The binder covered a largely helical surface of the target, a tautomerase family protein from Enterobacterales. One helix formed the middle of this site, presenting a mixture of aliphatic, charged and histidine side chains, and neighbouring loops and shorter helical stretches completed it.

Target sequence: MPVFTVTLRSTGTLDKKRISAAIHAATITTGYPHNDLFQRFISLDDDSLYVDPTYPDLESPRSANFVLIEAVLSSGSPDARKHLLLESLVHELGLIGVDSNDLMVLFSEIDRLNSSFGGGRRASPVSMSQ

Starting binder, a nanobody (VHH): QVQLVESGGGLVQAGGSLRLSCAASGFIDNFTHMGWYRQAPGKQRELVAAILKDGEIFYADFVKGRFTISRGNAKNTVYLQMNSLSVEDTAVYYCATIAKVPGSSRFVRYWGQGTQVTVSS

Modelled complex:
Amino acid sequence: MPVFTVTLRSTGTLDKKRISAAIHAATITTGYPHNDLFQRFISLDDDSLYVDPTYPDLESPRSANFVLIEAVLSSGSPDARKHLLLESLVHELGLIGVDSNDLMVLFSEIDRLNSSFGGGRRASPVSMSQ
Amino acid sequence: QVQLVESGGGLVQAGGSLRLSCAASGFIDNFTHMGWYRQAPGKQRELVAAILKDGEIFYADFVKGRFTISRGNAKNTVYLQMNSLSVEDTAVYYCATIAKVPGSSRFVRYWGQGTQVTVSS
Repeated sequence: MPVFTVTLRSTGTLDKKRISAAIHAATITTGYPHNDLFQRFISLDDDSLYVDPTYPDLESPRSANFVLIEAVLSSGSPDARKHLLLESLVHELGLIGVDSNDLMVLFSEIDRLNSSFGGGRRASPVSMSQ
Repeated sequence: QVQLVESGGGLVQAGGSLRLSCAASGFIDNFTHMGWYRQAPGKQRELVAAILKDGEIFYADFVKGRFTISRGNAKNTVYLQMNSLSVEDTAVYYCATIAKVPGSSRFVRYWGQGTQVTVSS
């Protein structure tokens, strides 16, 4: 189910296709189905994206390759799965050159049973293996 | 260097039990989580269970209470106790971790070589 919104600086050098593949690999290694692929990318000019270089606790500043990942998840997932997904995202993006200092990841949860993934039908309960 | 070595696989009859072990070496204080994955022939690799650094545990739904992940006293060993095994559990089982490279902000994923579990009816 995770639906990702990825925000990048338009002046950065990151390859969106590589980021997409890294996010998808992280979802697979966290136990999501291989066809659970929903991602959108937003590139913003500097006057539309303001990022403090070190807040709250970085020892070195963020760069032009700052990446914000917002993931919408179904409610009811154990905290351990969310923590595993976070660590997998950091690792997979690190493999393609995204410094963890540049990576901000936020999760929000939605009630799956009050949502539709298509067809005008409300989504059914989801099992972790599906 | 990080190395993960699985052991404890083998042939077992349906309904039986096996205990898998994963011995880790290298930068063990920099490990994030330890996970068990499995891959049956012709299938994609799938998560079975994970234990996070703080002791949080996650199980895939197909486990249905049959397996238990735990960490050994030395913290460099992770176990998977598998009970009530069925033919559908036949696979190569891998342990894996993600570890931070010392002195760096980079993380790296490490896999063991795998141990075969075969469940006969």

Numbering is sequential along each chain, with no antibody scheme, and residues belong to the binder unless marked as the target's. At the start, all three binding loops (CDR1, CDR2 and CDR3) met the target helix running from D79 to E92, while framework residues Y37 and L47 lay against target T29 to G31.

All structures and outcomes described here were computed, not measured. Each design was made from the best sequence so far, called the template, and compared with it.

## Design 1: F58E + F107Y

With F58E + F107Y, the modelled interface deteriorated sharply. In the template, F58 in CDR2 rested against target P78 and R81, and F107 in CDR3 against target V90 and H91. The variant could not be placed reliably. Both replacements added polarity where phenyl rings had been packed, but their effects could not be separated.

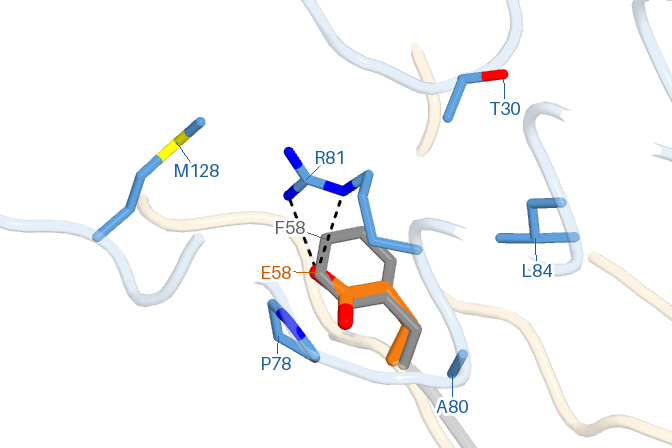
F58E, with the old side chain in gray, the new one in orange and target residues, including P78, A80 and R81, in blue. Dashes in these pictures mark polar contacts in a single prediction; a bond that most other predictions lack is treated as absent in the text.

## Design 2: R106G

R106G left the modelled interface essentially unchanged. Neither arginine nor glycine at this CDR3 position touched the target consistently. Nearby, S105 lost its hydrogen bond to target D99 and F107 its packing against target H91, at no evident net cost. The template was retained.

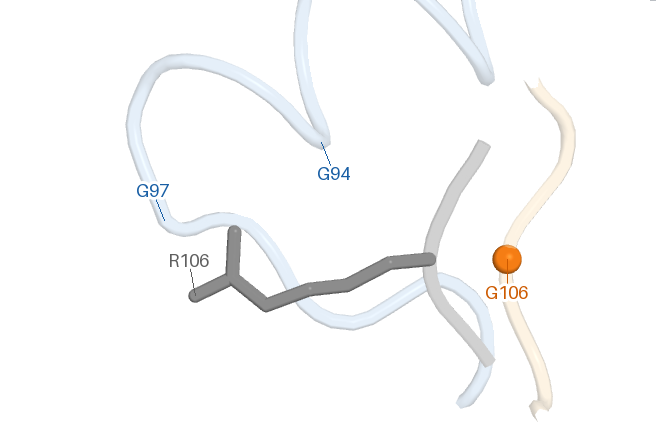
R106G near target G94 and G97.

## Design 3: R106T

The modelled interface held steady with R106T, which was not adopted. Threonine also found no lasting partner on the target, suggesting that this side chain contributed little.

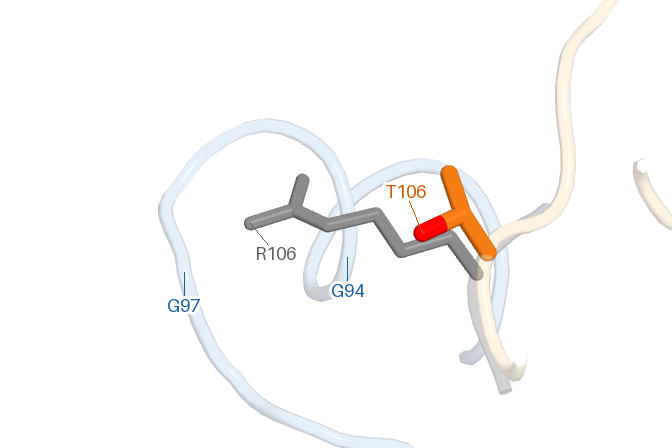
R106T beside target G94 and G97.

## Design 4: H33W + V108E

H33W + V108E made the modelled interface deteriorate. H33 in CDR1 had lain against target L84 and E87, hydrogen-bonding to the latter, whereas V108 in CDR3 only grazed target H91. No dependable arrangement emerged for the variant. Tryptophan may have been too bulky, although the new charge could also have mattered.

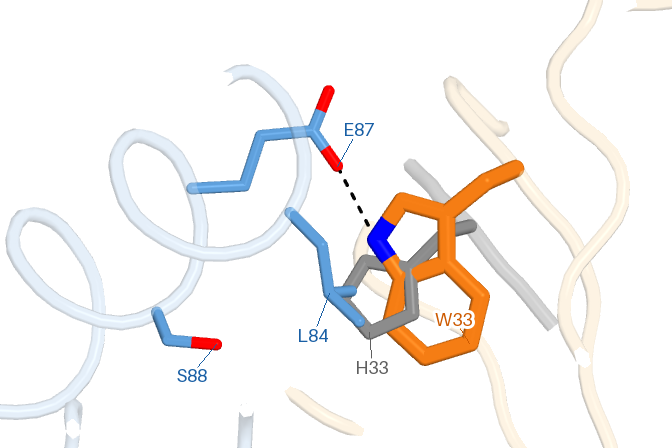
H33W with target L84, E87 and S88.

## Design 5: F58Y + R109T

A large deterioration of the modelled interface followed F58Y + R109T. The first replacement added a hydroxyl to the ring beside target P78 and R81. The second shortened a CDR3 residue that had met target H91 through both packing and a backbone hydrogen bond. The new contacts were uncertain, and neither replacement could be blamed alone.

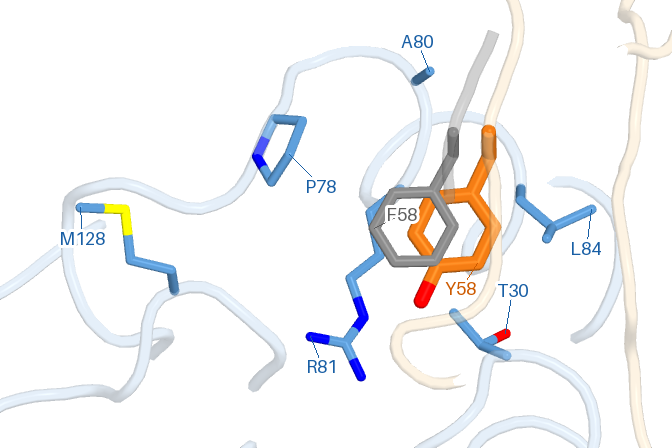
F58Y among target T30, P78, R81 and L84.

## Design 6: H33W + I98L

Under H33W + I98L, the modelled interface deteriorated greatly. I98 in CDR3 had sat against target E87, S88 and H91, sharing E87 with H33. Reshaping two side chains on the same stretch of helix may have spoiled a close fit, but there was no trustworthy complex to confirm this.

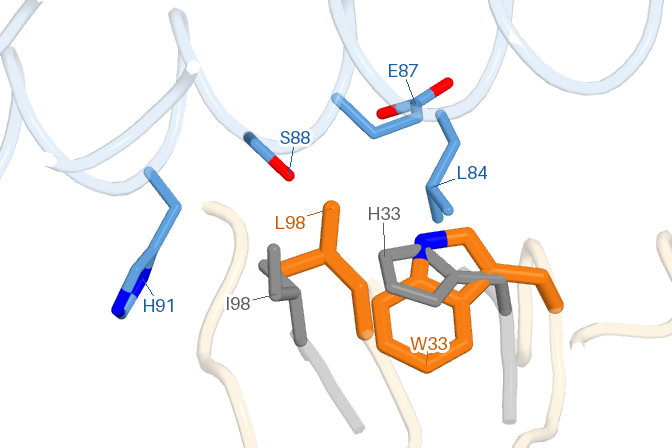
H33W + I98L facing target L84, E87, S88 and H91.

## Design 7: R109S

The modelled interface deteriorated with R109S alone, and the binder's position became uncertain. Serine could in principle keep the backbone hydrogen bond to target H91, so the missing reach, packing or charge of arginine was the likelier cause.

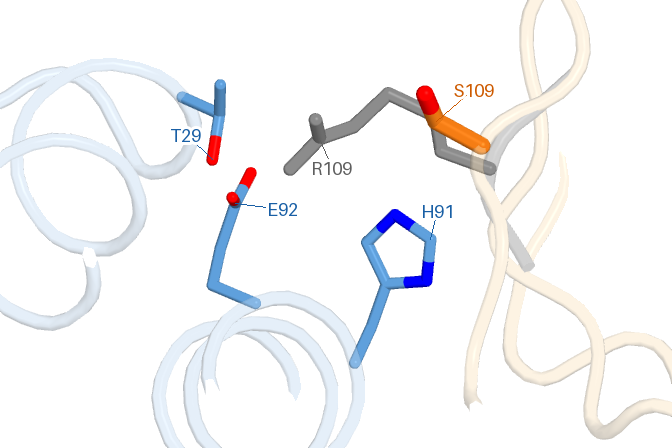
R109S laid onto the template's pose, near target T29, H91 and E92.

## Design 8: H33K

H33K caused the modelled interface to deteriorate severely, leaving no well-defined complex. Lysine might have seemed a natural partner for the acidic target E87. However, a flexible charged chain probably could not stand in for a compact ring that both hydrogen-bonded to that glutamate and covered target L84.

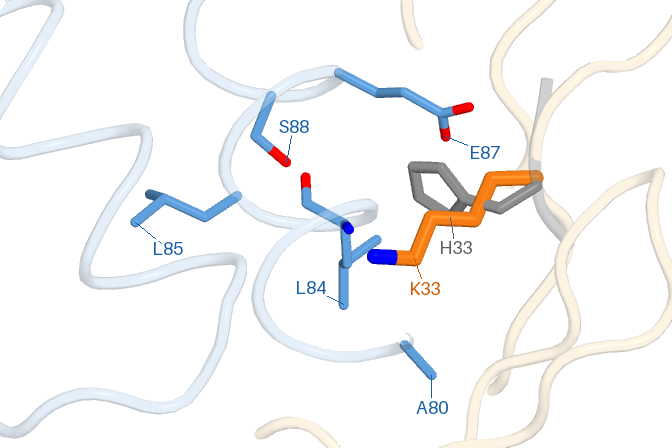
H33K superimposed on the template's pose, with target L84, E87 and S88.

## Design 9: E56S + I57Q

With E56S + I57Q in CDR2, the modelled interface improved. E56 had touched target A80 and hydrogen-bonded to target H83, but it also held a negative charge close to target D79. S56 merely brushed target A80, as position 57 did before and after. F107 shifted its packing from target H91 to S100.

Relief of charge repulsion plausibly outweighed the lost hydrogen bond, although neither replacement was tested alone. Both were carried into the new template.

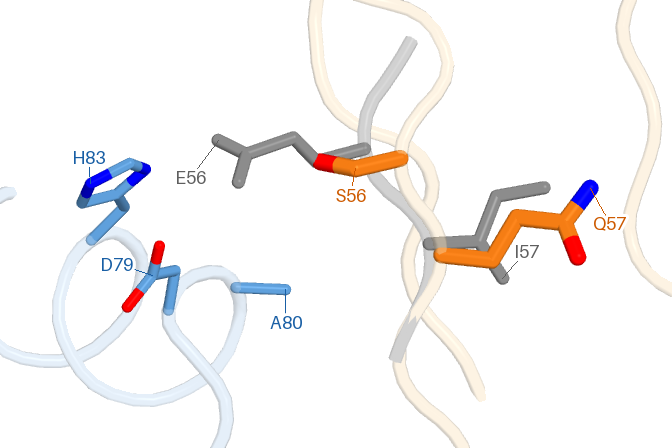
E56S + I57Q near target D79, A80 and H83.

## Design 10: S105N

S105N improved the modelled interface greatly and joined the template. Like serine, asparagine at this CDR3 position hydrogen-bonded to target D99 and, through its backbone, to target S100. It also packed against the aspartate, suggesting that the larger amide filled the space better while preserving the polar contacts. Elsewhere, F58 traded target P78 for A80.

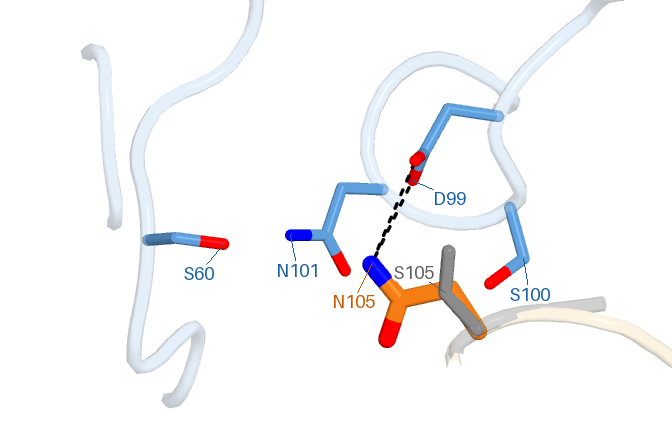
S105N with target D99, S100 and N101.

## Design 11: H33W + F107R

The modelled interface deteriorated steeply with H33W + F107R. In the template, H33 engaged target L84 and E87, while F107 lay on target V90 and S100. The variant had no reliable placement. Crowding at the helix, a charge beside the target's nonpolar valine, or both could have been responsible.

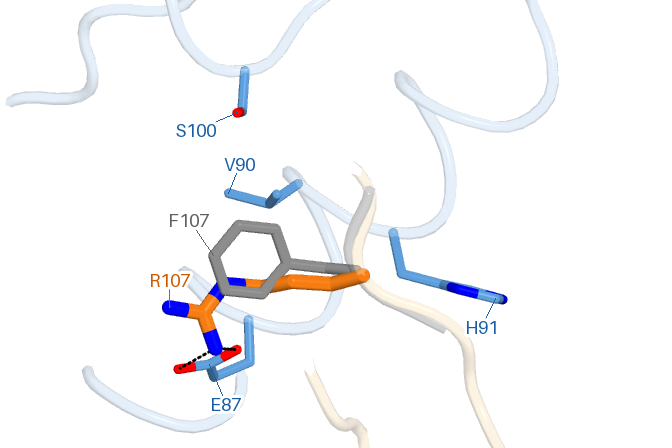
F107R near target E87, V90, H91 and S100.

## Design 12: T32K + F58H

T32K + F58H brought a major deterioration of the modelled interface. T32 in CDR1 had by now formed hydrogen bonds to target H83 and E87, and F58 contacted target A80, R81 and M128. Lysine lacked threonine's short-reaching hydroxyl, and histidine offered a smaller, more polar ring. Either may have hurt, but the new contacts could not be established.

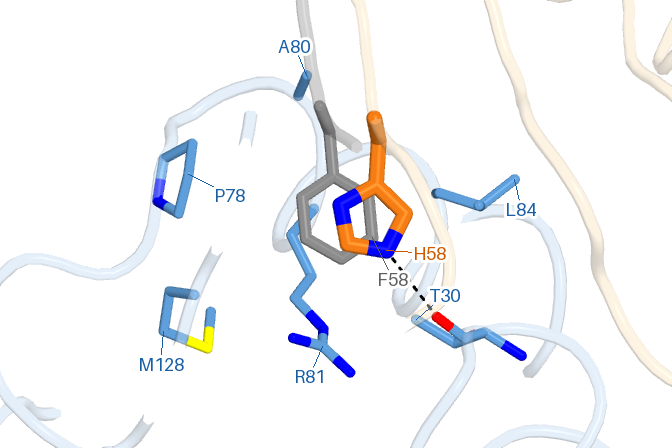
F58H among target P78, A80, R81 and M128.

## Design 13: F107I

With F107I, the modelled interface deteriorated heavily. F107 had covered target V90 and S100 while its backbone hydrogen-bonded to target H91, and the isoleucine variant found no convincing fit. Hydrophobicity alone was apparently insufficient, pointing to a need for the reach and flat shape of the phenyl ring.

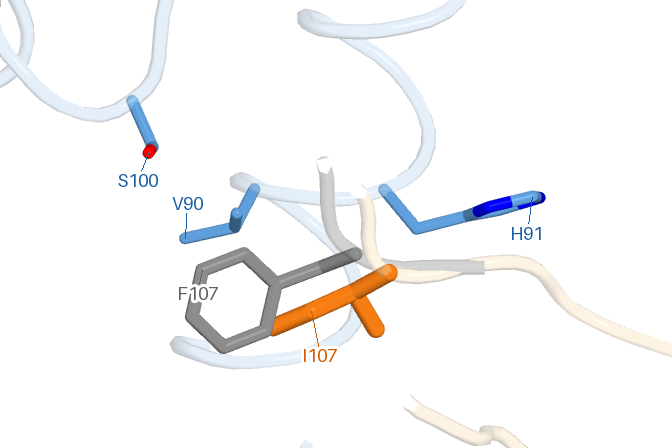
F107I beside target V90, H91 and S100.

## Design 14: L52F

L52F made the modelled interface deteriorate. Phenylalanine at this CDR2 position kept leucine's contacts with target A80 and H83 and added target L84, while F58 regained target P78. These extra contacts did not explain the result, though the larger ring may have fitted awkwardly against the helix.

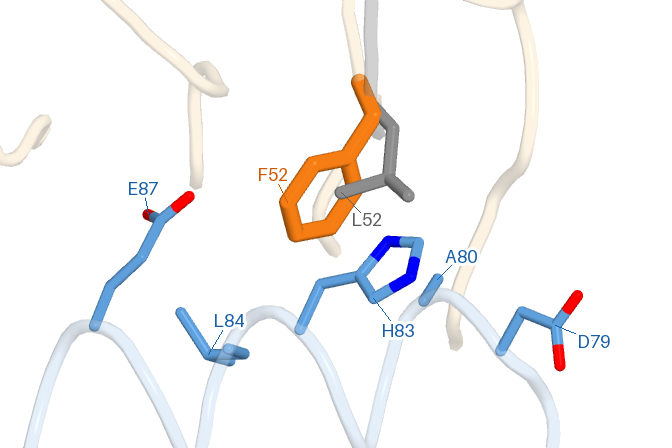
L52F facing target A80, H83 and L84.

## Design 15: F31I

The modelled interface improved with F31I, which was carried forward. Neither side chain at this CDR1 position made lasting contact with the target, but F58 picked up packing against target P78, and I98 against target S88. The benefit may have been indirect, perhaps arising through loop shape.

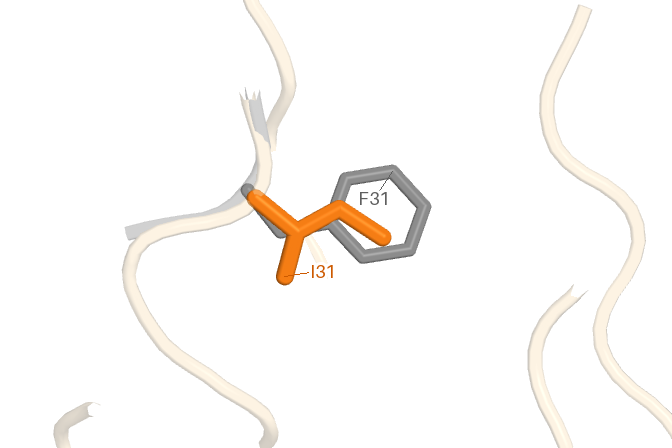
F31I, with no target residue close enough to be drawn.

## Design 16: F58E

On its own, F58E caused the modelled interface to deteriorate sharply. Glutamate formed a salt bridge with target R81 but gave up the ring's contacts with target P78 and A80. Although T32 gained packing against target E87, it lost its hydrogen bond to target H83, and L47 and I98 lost target T30 and S88, respectively. One charge pair apparently could not repay the loss of broad aromatic packing.

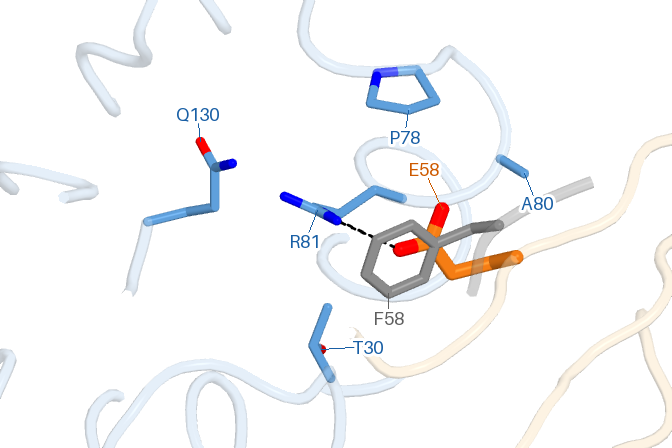
F58E with target T30, P78, A80 and R81.

## Design 17: R109P

R109P produced a severe deterioration of the modelled interface. In this template, R109 hydrogen-bonded to target T29 and S88, lay against target T29 and H91, and kept its backbone bond to that histidine. No credible complex emerged with proline, which removed the long polar side chain and the backbone NH and may also have distorted CDR3.

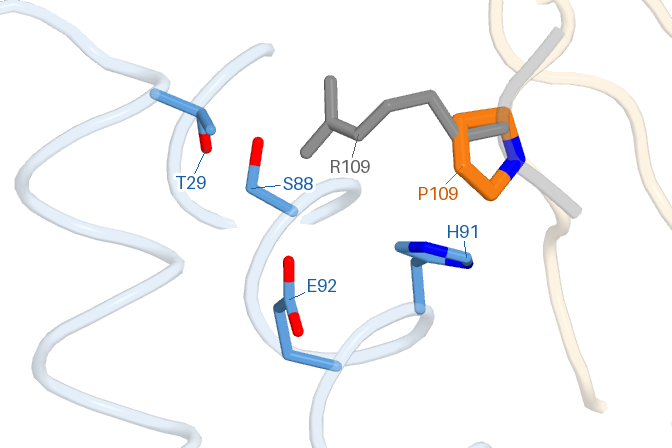
R109P overlaid on the template's pose, near target T29, S88 and H91.

## The resulting binder

The best of the series was design 15, carrying F31I + E56S + I57Q + S105N. Its modelled interface was predicted with confidence and was greatly improved over the start.

Final sequence: QVQLVESGGGLVQAGGSLRLSCAASGFIDNITHMGWYRQAPGKQRELVAAILKDGSQFYADFVKGRFTISRGNAKNTVYLQMNSLSVEDTAVYYCATIAKVPGSNRFVRYWGQGTQVTVSS

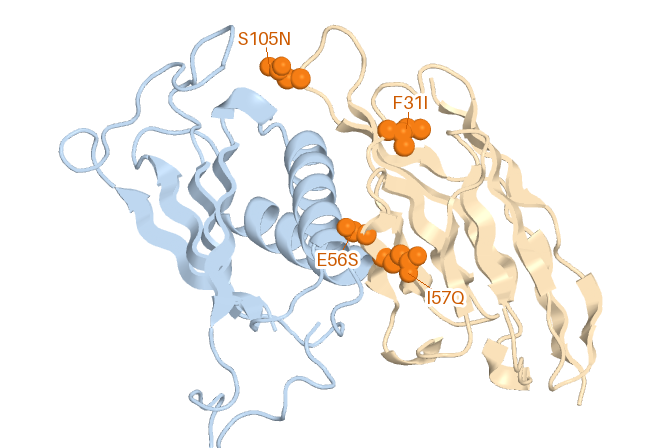
The whole final complex, with the target in pale blue, the binder in pale orange and side chains that differ from the start as orange spheres.

The predictions favored a close fit along the target's central helix, with a compact hydrogen-bonding histidine at 33 for target L84 and E87, and leucine over phenylalanine at 52. They favored phenyl rings at 58, against target P78, A80 and R81, and at 107, against target V90 and S100. Asparagine at 105 suited target D99 to N101, and a long arginine at 109 spanned target T29, S88 and H91. The hydroxyl-bearing T32, aliphatic I98 and framework Y37, L47 and D61 completed the interface, though none was varied alone.

A small neutral residue at 56, together with Q57, was preferred to an acid near target D79. Away from direct contact, isoleucine was favored at 31, and position 106 tolerated both replacements tried. The predictions argued against enlarging side chains already fitted to the helix, shortening R109, or trading a well-packed ring for a charge simply because the target offered an opposite one nearby.